The target is a TIGR00725 family protein.

Target sequence: MQIAVIGRGDCSEEEYREAEAVGRLIAGNRGTVCCGGLGGVMEAACKGAKEAGGTTVGILPDTGDGNAYLDVVIRTGMGHARNVVLVNSADAVIAVGGGYGTLSEIAVALKTGKPVFGLRTWKIEGVTACATPEEAVTLAVRAGRRSRPSRSPRGPGGPA

Starting nanobody binder, numbered sequentially along its chain: EVQLLESGGGEVQPGGSLRLSCAASGFTISDSNTSWYRQAPGKQREWVSTIRVNGRTAYAESVKGRFTISRDNAKNTLYLQMSSLRAEDTAVYYCAKPDFRIDDDYDHFTVNFYWGQGTLVTVKP

Backbone model:
């Protein structure tokens, strides 16, 4: 199960702690943390996941090395287009705070039918607002088990 | 075929030191991020340390300052130098390499690890 954690690369200390808890909880549920591979929320989620023995994948916008806690580094070189790759790769999305980059990832997720859970993020119809990292991860894991990102666009019942 | 063979485990007194080795074959150790994990009896496997392709290292908070990960590219071998050992460090230690695969649909991926057989470290009470 792949859970994308999205948020600012220059986040607050509070956002960092929340993202670290999110990463830890995803790993505790045997989920893989996927992110943009950079700093802030992305780094915190990777750190928390690694501390809990989990797996981390960074999908980078450039060809750099990303944060120190990545198991797998994917150097797309795509700039902002990387955000679509990240969301398409996810079974569920957790947003922690965030600015316009986070908003773009939320919009792609909602458009492509990915479940989105938010911690102090954009208030948008379709984003499930959560009060705690525990709530966000519990709901994301449950929703991700029902969500199959490899479903054919021609498949029954849903947007592709 | 990728293989990882750990060695160097044993019994040690609290405060003691050990050096673990992981001989790699089937890939070049400097071309992959490689890690140490450990599993204590009755507990889940936990991450200990990673050395990245570019040589940067990261450590779990529980071992930072006491353990050092390194590699010898000529011997294709990963190392873990452990010092100031404590009872809670008792575990089977594994080296690991990620195995990243993209699904046929290109919209999903799987990350598994190649694992060694493990080497037991026992820190006496």
């Amino acid at each position: 199960m792949q859970i994308a954690v999205i948020g600012r690369g220059d986040c607050s200390e509070e956002e960092y702690r929340e993202a670290e808890a999110v990463g830890r909880l995803i790993a505790g549920n045997r989920g893989t943390v996927c992110c943009g591979g950079l700093g802030g929320v992305m780094e915190a989620a990777c750190k928390g996941a690694k501390e809990a023995g989990g797996t981390t994948v960074g999908i980078l916008p450039d060809t750099g090395d990303g944060n120190a806690y990545l198991d797998v580094v994917i150097r797309t070189g795509m700039g902002h287009a990387r955000n679509v790759v990240l969301v398409n790769s996810a079974d569920a999305v957790i947003a922690v705070g965030g600015g316009y980059g986070t908003l773009s990832e939320i919009a792609v997720a909602l458009k492509t039918g990915k479940p989105v859970f938010g911690l102090r993020t954009w208030k948008i119809e379709g984003v499930t607002a959560c009060a705690t990292p525990e709530e966000a991860v519990t709901l994301a894991v449950r929703a991700g088990r029902r969500s199959r990102p490899s479903r054919s666009p021609r498949g029954p019942g849903g947007p592709a | 075929e990728v293989q990882l063979l750990e060695s160097g485990g044993g019994e040690v007194q609290p405060g003691g030191s050990l050096r673990l080795s992981c001989a790699a074959s089937g890939f070049t150790i400097s071309d992959s991020n490689t890690s140490w994990y450990r599993q204590a009896p009755g507990k889940q496997r936990e991450w200990v340390s990673t050395i990245r392709v570019n040589g940067r290292t990261a450590y779990a908070e529980s071992v930072k300052g006491r353990f050092t990960i390194s590699r010898d590219n000529a011997k294709n071998t990963l190392y873990l130098q452990m010092s100031s050992l404590r009872a809670e460090d008792t575990a089977v230690y594994y080296c690991a390499k990620p195995d990243f695969r993209i699904d046929d649909d290109y919209d999903h991926f799987t990350v598994n690890f190649y694992w060694g057989q493990g080497t037991l470290v026992t820190v006496k009470p």

All structures and binding outcomes here are predictions, with no experimental measurements behind them.

## Variant 1: position 110

Does T110->N in the binder's CDR3 strengthen predicted binding?

No, predicted binding is far weaker, so the starting design remains the baseline. T110 only grazes target Q2, yet the variant has no reliable placement. The contacts do not explain this; threonine's branched side chain may help shape the loop.

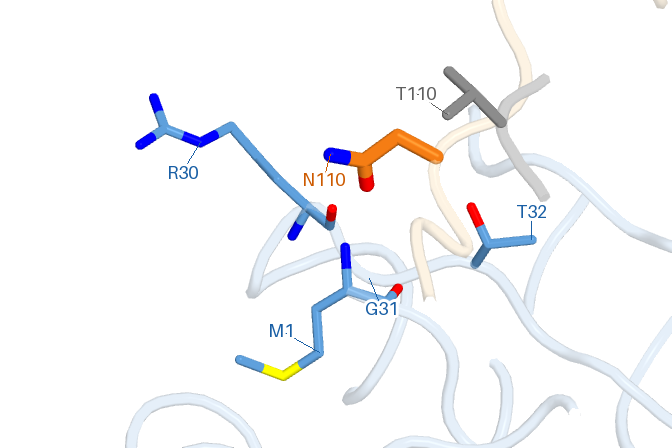
T110->N is overlaid on the earlier pose, with the old side chain gray, the new one orange and target M1, R30, G31 and T32 blue. These views use one predicted model apiece and draw its polar contacts as dashes; some don't hold up in repeat predictions, and the text doesn't count them.

## Variant 2: position 109

Would the CDR3 variant F109->L be preferred over the baseline?

No, the baseline is predicted to bind far better. F109 rests against target Q2, C34, V57 and S89, while the variant finds no convincing fit. Leucine is also hydrophobic, but probably cannot fill the ring's space.

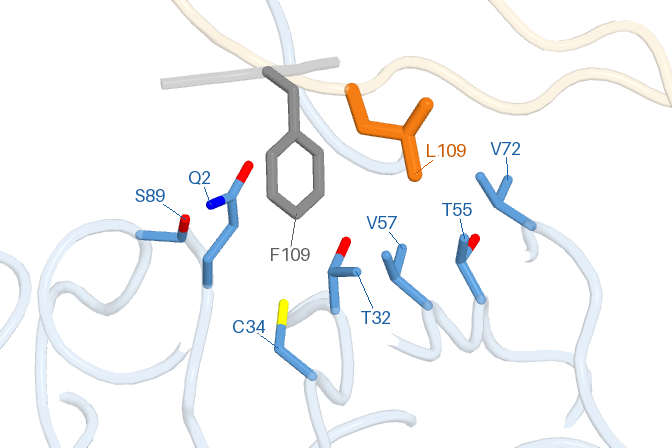
F109->L is shown with target Q2, C34, V57 and S89.

## Variant 3: position 52

Is R52->K in CDR2 deleterious to predicted binding?

No, it is predicted to be advantageous and joins the baseline. Arginine hydrogen-bonds to the backbone of target D65 and N67. Lysine keeps those bonds, adds one to the G66 backbone and extends its packing to N67 and A68. Its compact charged tip may suit this loop's carbonyls better. Elsewhere, binder H108 gains a hydrogen bond to target D91, while binder F113 loses touch with target T55.

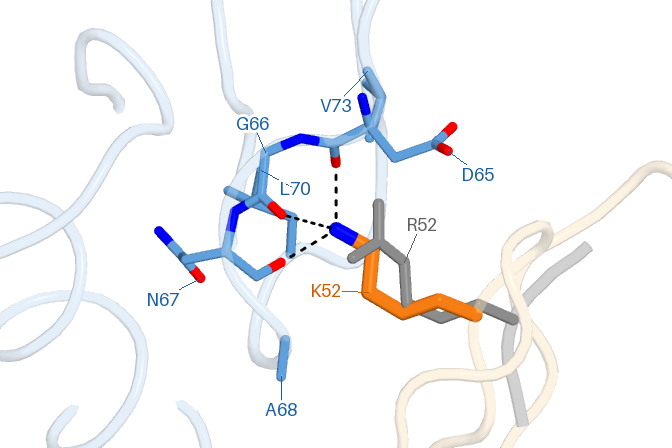
R52->K is shown with target D65, G66, N67 and A68.

## Variant 4: position 58

Does A58->P in CDR2 strengthen modelled binding?

No, modelled binding gets much weaker. A58 nestles against target A68 and Y69, but with proline the binder's placement is uncertain. Proline's ring may crowd this spot or distort the backbone.

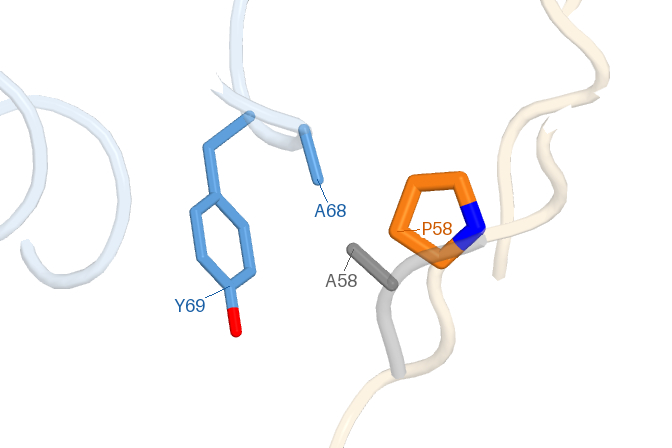
A58->P is shown with target A68 and Y69.

## Variant 5: position 109

Would the CDR3 variant F109->Y be preferred for engaging the target?

No, the baseline is expected to bind far better. F109 lies against target Q2, C34, V57 and S89, with a backbone hydrogen bond to Q2. Tyrosine yields no dependable complex, perhaps because its hydroxyl does not fit this largely nonpolar patch.

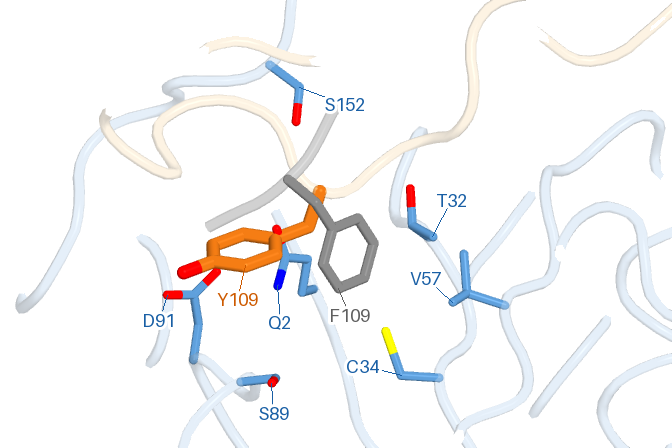
F109->Y is overlaid on the earlier pose near target Q2, C34, V57 and S89.

## Variant 6: position 109

Is F109->N in CDR3 deleterious to computed binding?

Yes, it is computed to be strongly deleterious, leaving no trustworthy binding mode. Small, polar asparagine is probably a poor substitute for a ring against target C34 and V57.

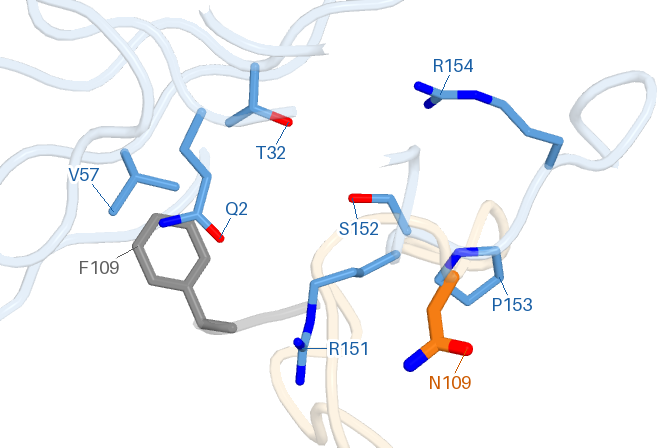
F109->N is overlaid on the earlier pose near target Q2, T32 and V57.

## Variant 7: position 112

Does N112->D in CDR3 strengthen predicted binding?

Yes, predicted binding strengthens, and the edit is carried forward. Neither residue touches the target consistently, and binder E61 loses its packing against target E51. The contacts do not explain the gain, though the added negative charge might complement the target's arginine-rich tail.

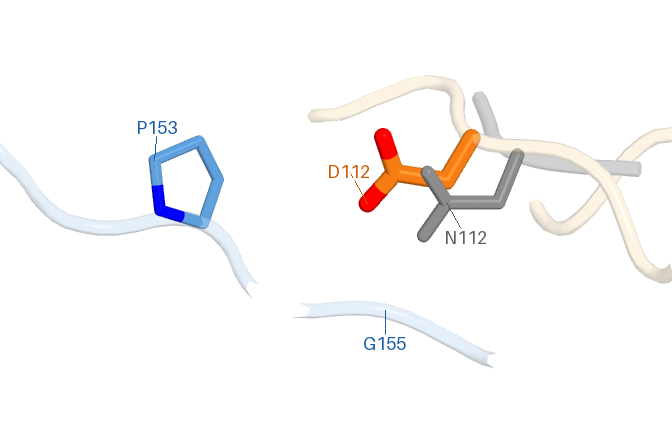
N112->D is shown with target P153 and G155.

## Variant 8: positions 50, 52 and 103

Would a variant with T50->K and K52->V in CDR2 and D103->Q in CDR3 be preferred?

No, the baseline is predicted to bind far better, and the variant cannot be placed reliably. Binder T50 and D103 have no lasting contacts, whereas K52 hydrogen-bonds to the backbone of target D65 and N67. Valine's side chain cannot do that, but any of the edits could be responsible.

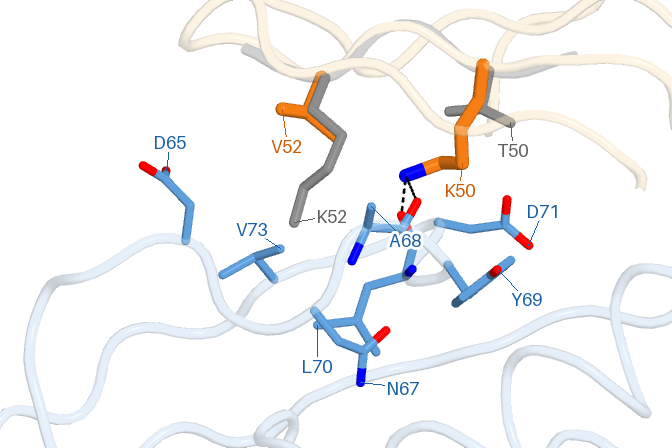
K52->V and T50->K are shown with target D65, N67, A68 and Y69.

## Variant 9: positions 103, 106 and 109

Is combining D103->G, Y106->F and F109->L in CDR3 deleterious?

Yes, modelled binding suffers greatly, and no clear complex emerges. Binder D103 and Y106 lack persistent contacts, while F109 covers target C34 and V57. Since F109->L alone is damaging, it may be enough to account for this result.

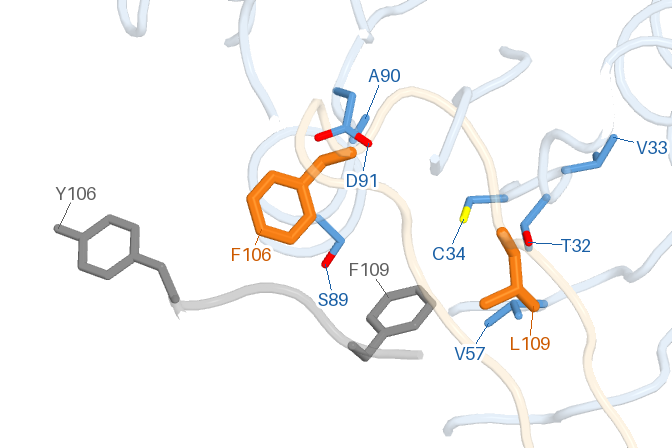
F109->L and Y106->F are overlaid on the earlier pose near target C34, V57 and S89.

## Variant 10: position 110

Does T110->S in CDR3 strengthen computed binding?

No, computed binding gets far weaker, with no settled placement. T110 has no regular target contact in this baseline. Serine keeps the hydroxyl but drops the methyl, again suggesting that branching near the backbone supports the loop.

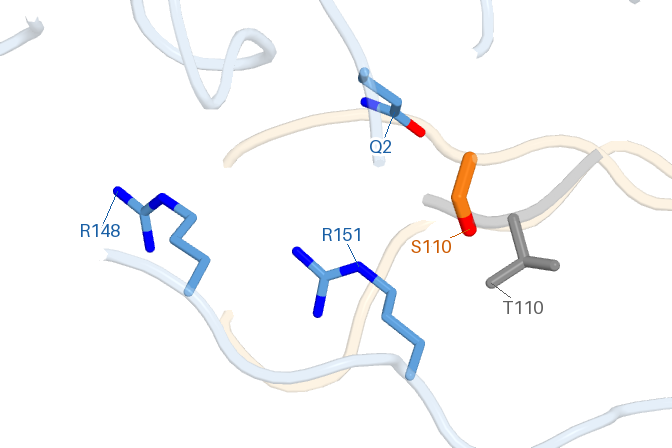
T110->S is shown with target Q2, R148 and R151.

## Variant 11: position 54

Would the CDR2 variant N54->R be preferred over the baseline?

No, predicted binding is about the same, so N54 stays. Arginine trades a hydrogen bond to target D65 for one to the T63 backbone and lies against G64 and D65. It also approaches target R75, whose like charge may cancel any benefit.

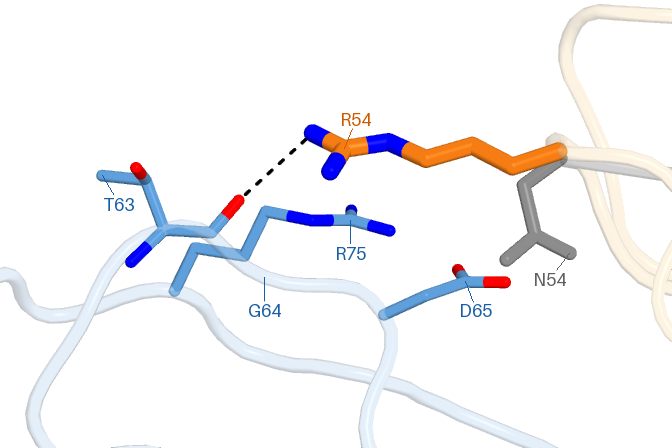
N54->R is shown with target T63, G64, D65 and R75.

## Variant 12: position 52

Is K52->Y in CDR2 deleterious to predicted binding?

Yes, it is predicted to be highly deleterious. Lysine bonds to the backbone of target D65 and N67 and touches A68, while tyrosine leaves the complex unresolved. A bulky, neutral ring probably cannot replace a flexible, positive donor here.

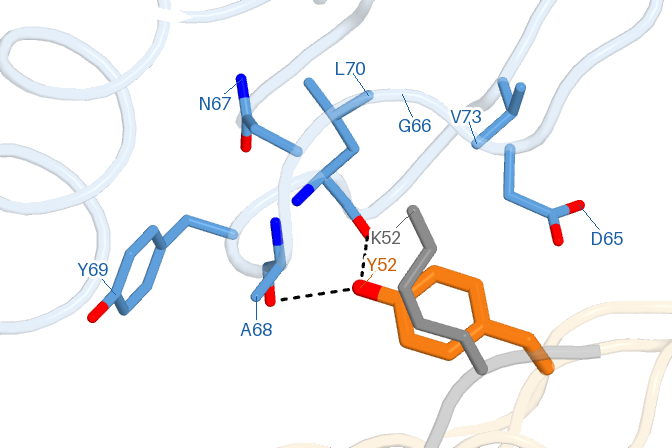
K52->Y is shown with target D65, G66, N67 and A68.

## Variant 13: positions 100 and 113

Do F100->L and F113->W in CDR3 strengthen modelled binding?

Yes, modelled binding is far stronger, and both edits enter the baseline. L100 retains phenylalanine's hydrophobic contacts with target V72 and I74. W113 still meets target D71 and adds packing and a hydrogen bond to T55, although binder H108 loses its bond to target D91. Tryptophan's larger ring and NH donor offer a plausible explanation, but neither edit is tested alone.

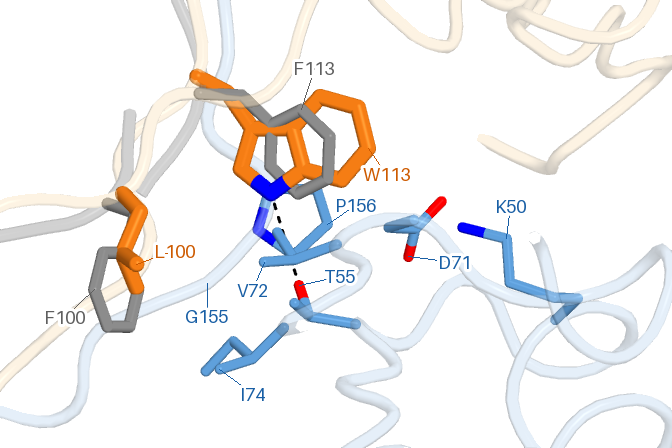
F113->W and F100->L are shown with target T55, D71, V72 and I74.

## Variant 14: position 98

Would the CDR3 variant P98->Y be preferred for engaging the target?

No, the baseline is expected to bind far better. P98 sits against target D71 and V72, and the variant has no credible docking. Tyrosine may be too large, or the loop may need proline's rigidity.

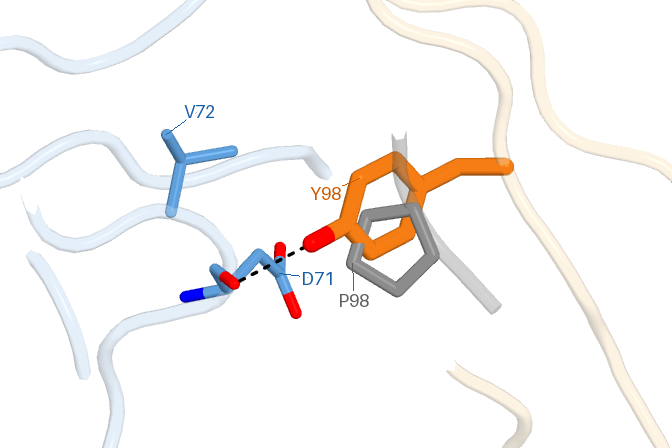
P98->Y is shown with target D71 and V72.

## Variant 15: positions 111 and 113

Is pairing V111->H with W113->I in CDR3 deleterious?

Yes, predicted binding falls sharply, and the binder's position becomes uncertain. V111 contacts target T55 and V72, and binder W113 hydrogen-bonds to T55. Histidine adds bulk and polarity, while isoleucine lacks the ring and its donor. Their effects cannot be separated.

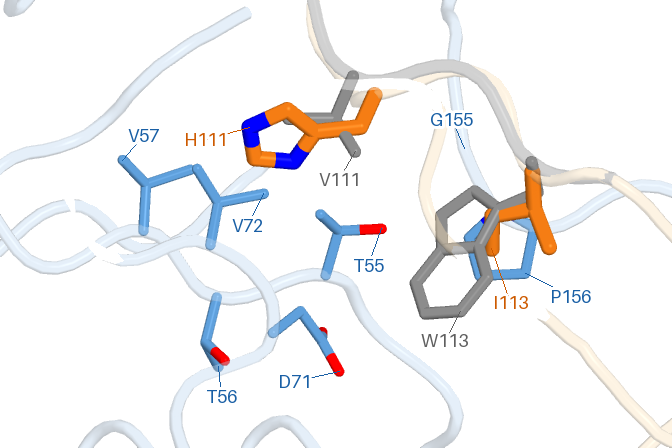
V111->H and W113->I are overlaid on the earlier pose near target T55, D71 and V72.

## Variant 16: position 58

Does A58->L in CDR2 strengthen computed binding?

No, computed binding gets much weaker. Leucine still touches target A68 and Y69, but binder W47 shifts from target Y69 to E51. Binder K52 swaps its bond to the target backbone at D65 for one at A68 and loses its packing there. As with proline, extra bulk seems to disturb a close fit.

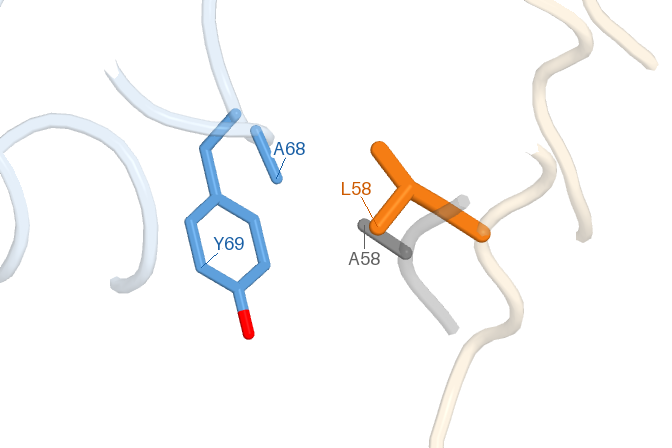
A58->L is shown with target A68 and Y69.

## Variant 17: positions 32, 56 and 107

Would a variant with S32->A in CDR1, R56->Q in CDR2 and D107->I in CDR3 be preferred?

Yes, it is predicted to bind better, and all three edits are kept. Binder position 32 makes no lasting contact either way. Q56 stays against target A68 but gives up arginine's bond to the G66 backbone. Binder I107 leans on target N88, where aspartate has no stable contact. That added packing may help, though no edit is isolated.

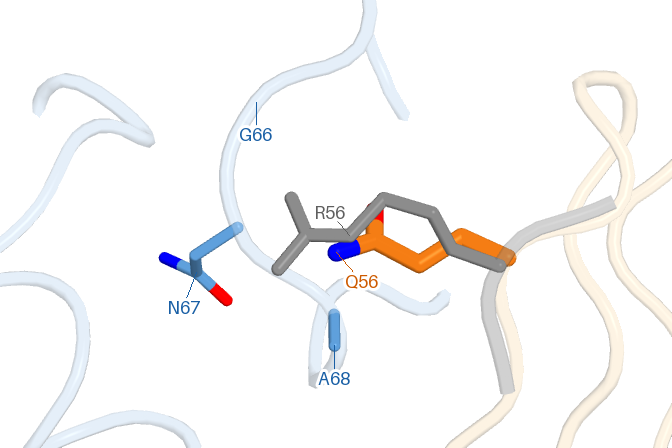
R56->Q is shown with target G66, N67 and A68.

## The resulting design

Variant 17 is the best overall and is predicted to bind far better than the start. It carries S32->A, R52->K, R56->Q, F100->L, D107->I, N112->D and F113->W.

Final sequence: EVQLLESGGGEVQPGGSLRLSCAASGFTISDANTSWYRQAPGKQREWVSTIKVNGQTAYAESVKGRFTISRDNAKNTLYLQMSSLRAEDTAVYYCAKPDLRIDDDYIHFTVDWYWGQGTLVTVKP

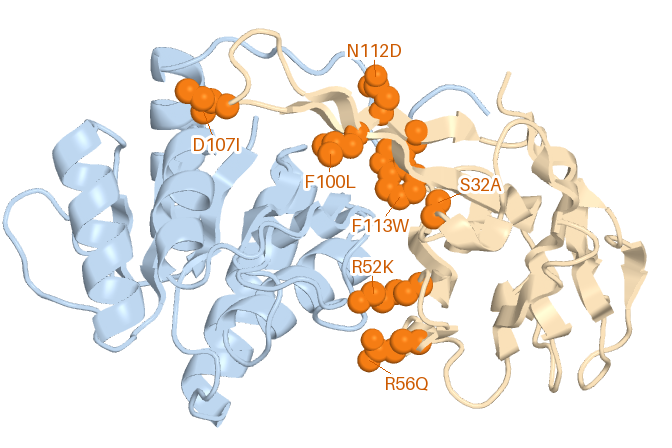
The final complex shows the target in pale blue, the binder in pale orange and side chains that differ from the start as orange spheres.

## What this target wants

The predictions favor a hydrophobic CDR3 surface against the target's strands: phenylalanine at 109 against target C34 and V57, with binder P98, L100 and V111 around target V72. They also favor W113, introduced together with L100, which offers target T55 both a ring and a hydrogen bond.

In CDR2, they favor lysine at 52 to engage the target backbone from D65 to N67, and small alanine at 58 against target A68 and Y69. Binder N33, Y37 and W47 supply further contacts but are never varied. Contacts are an incomplete guide, since the predictions also prefer threonine at 110 and aspartate at 112.

The edits they disfavor include shrinking or adding polarity to F109, adding bulk at 58 or 98, placing a neutral ring at 52 and removing the branch at 110.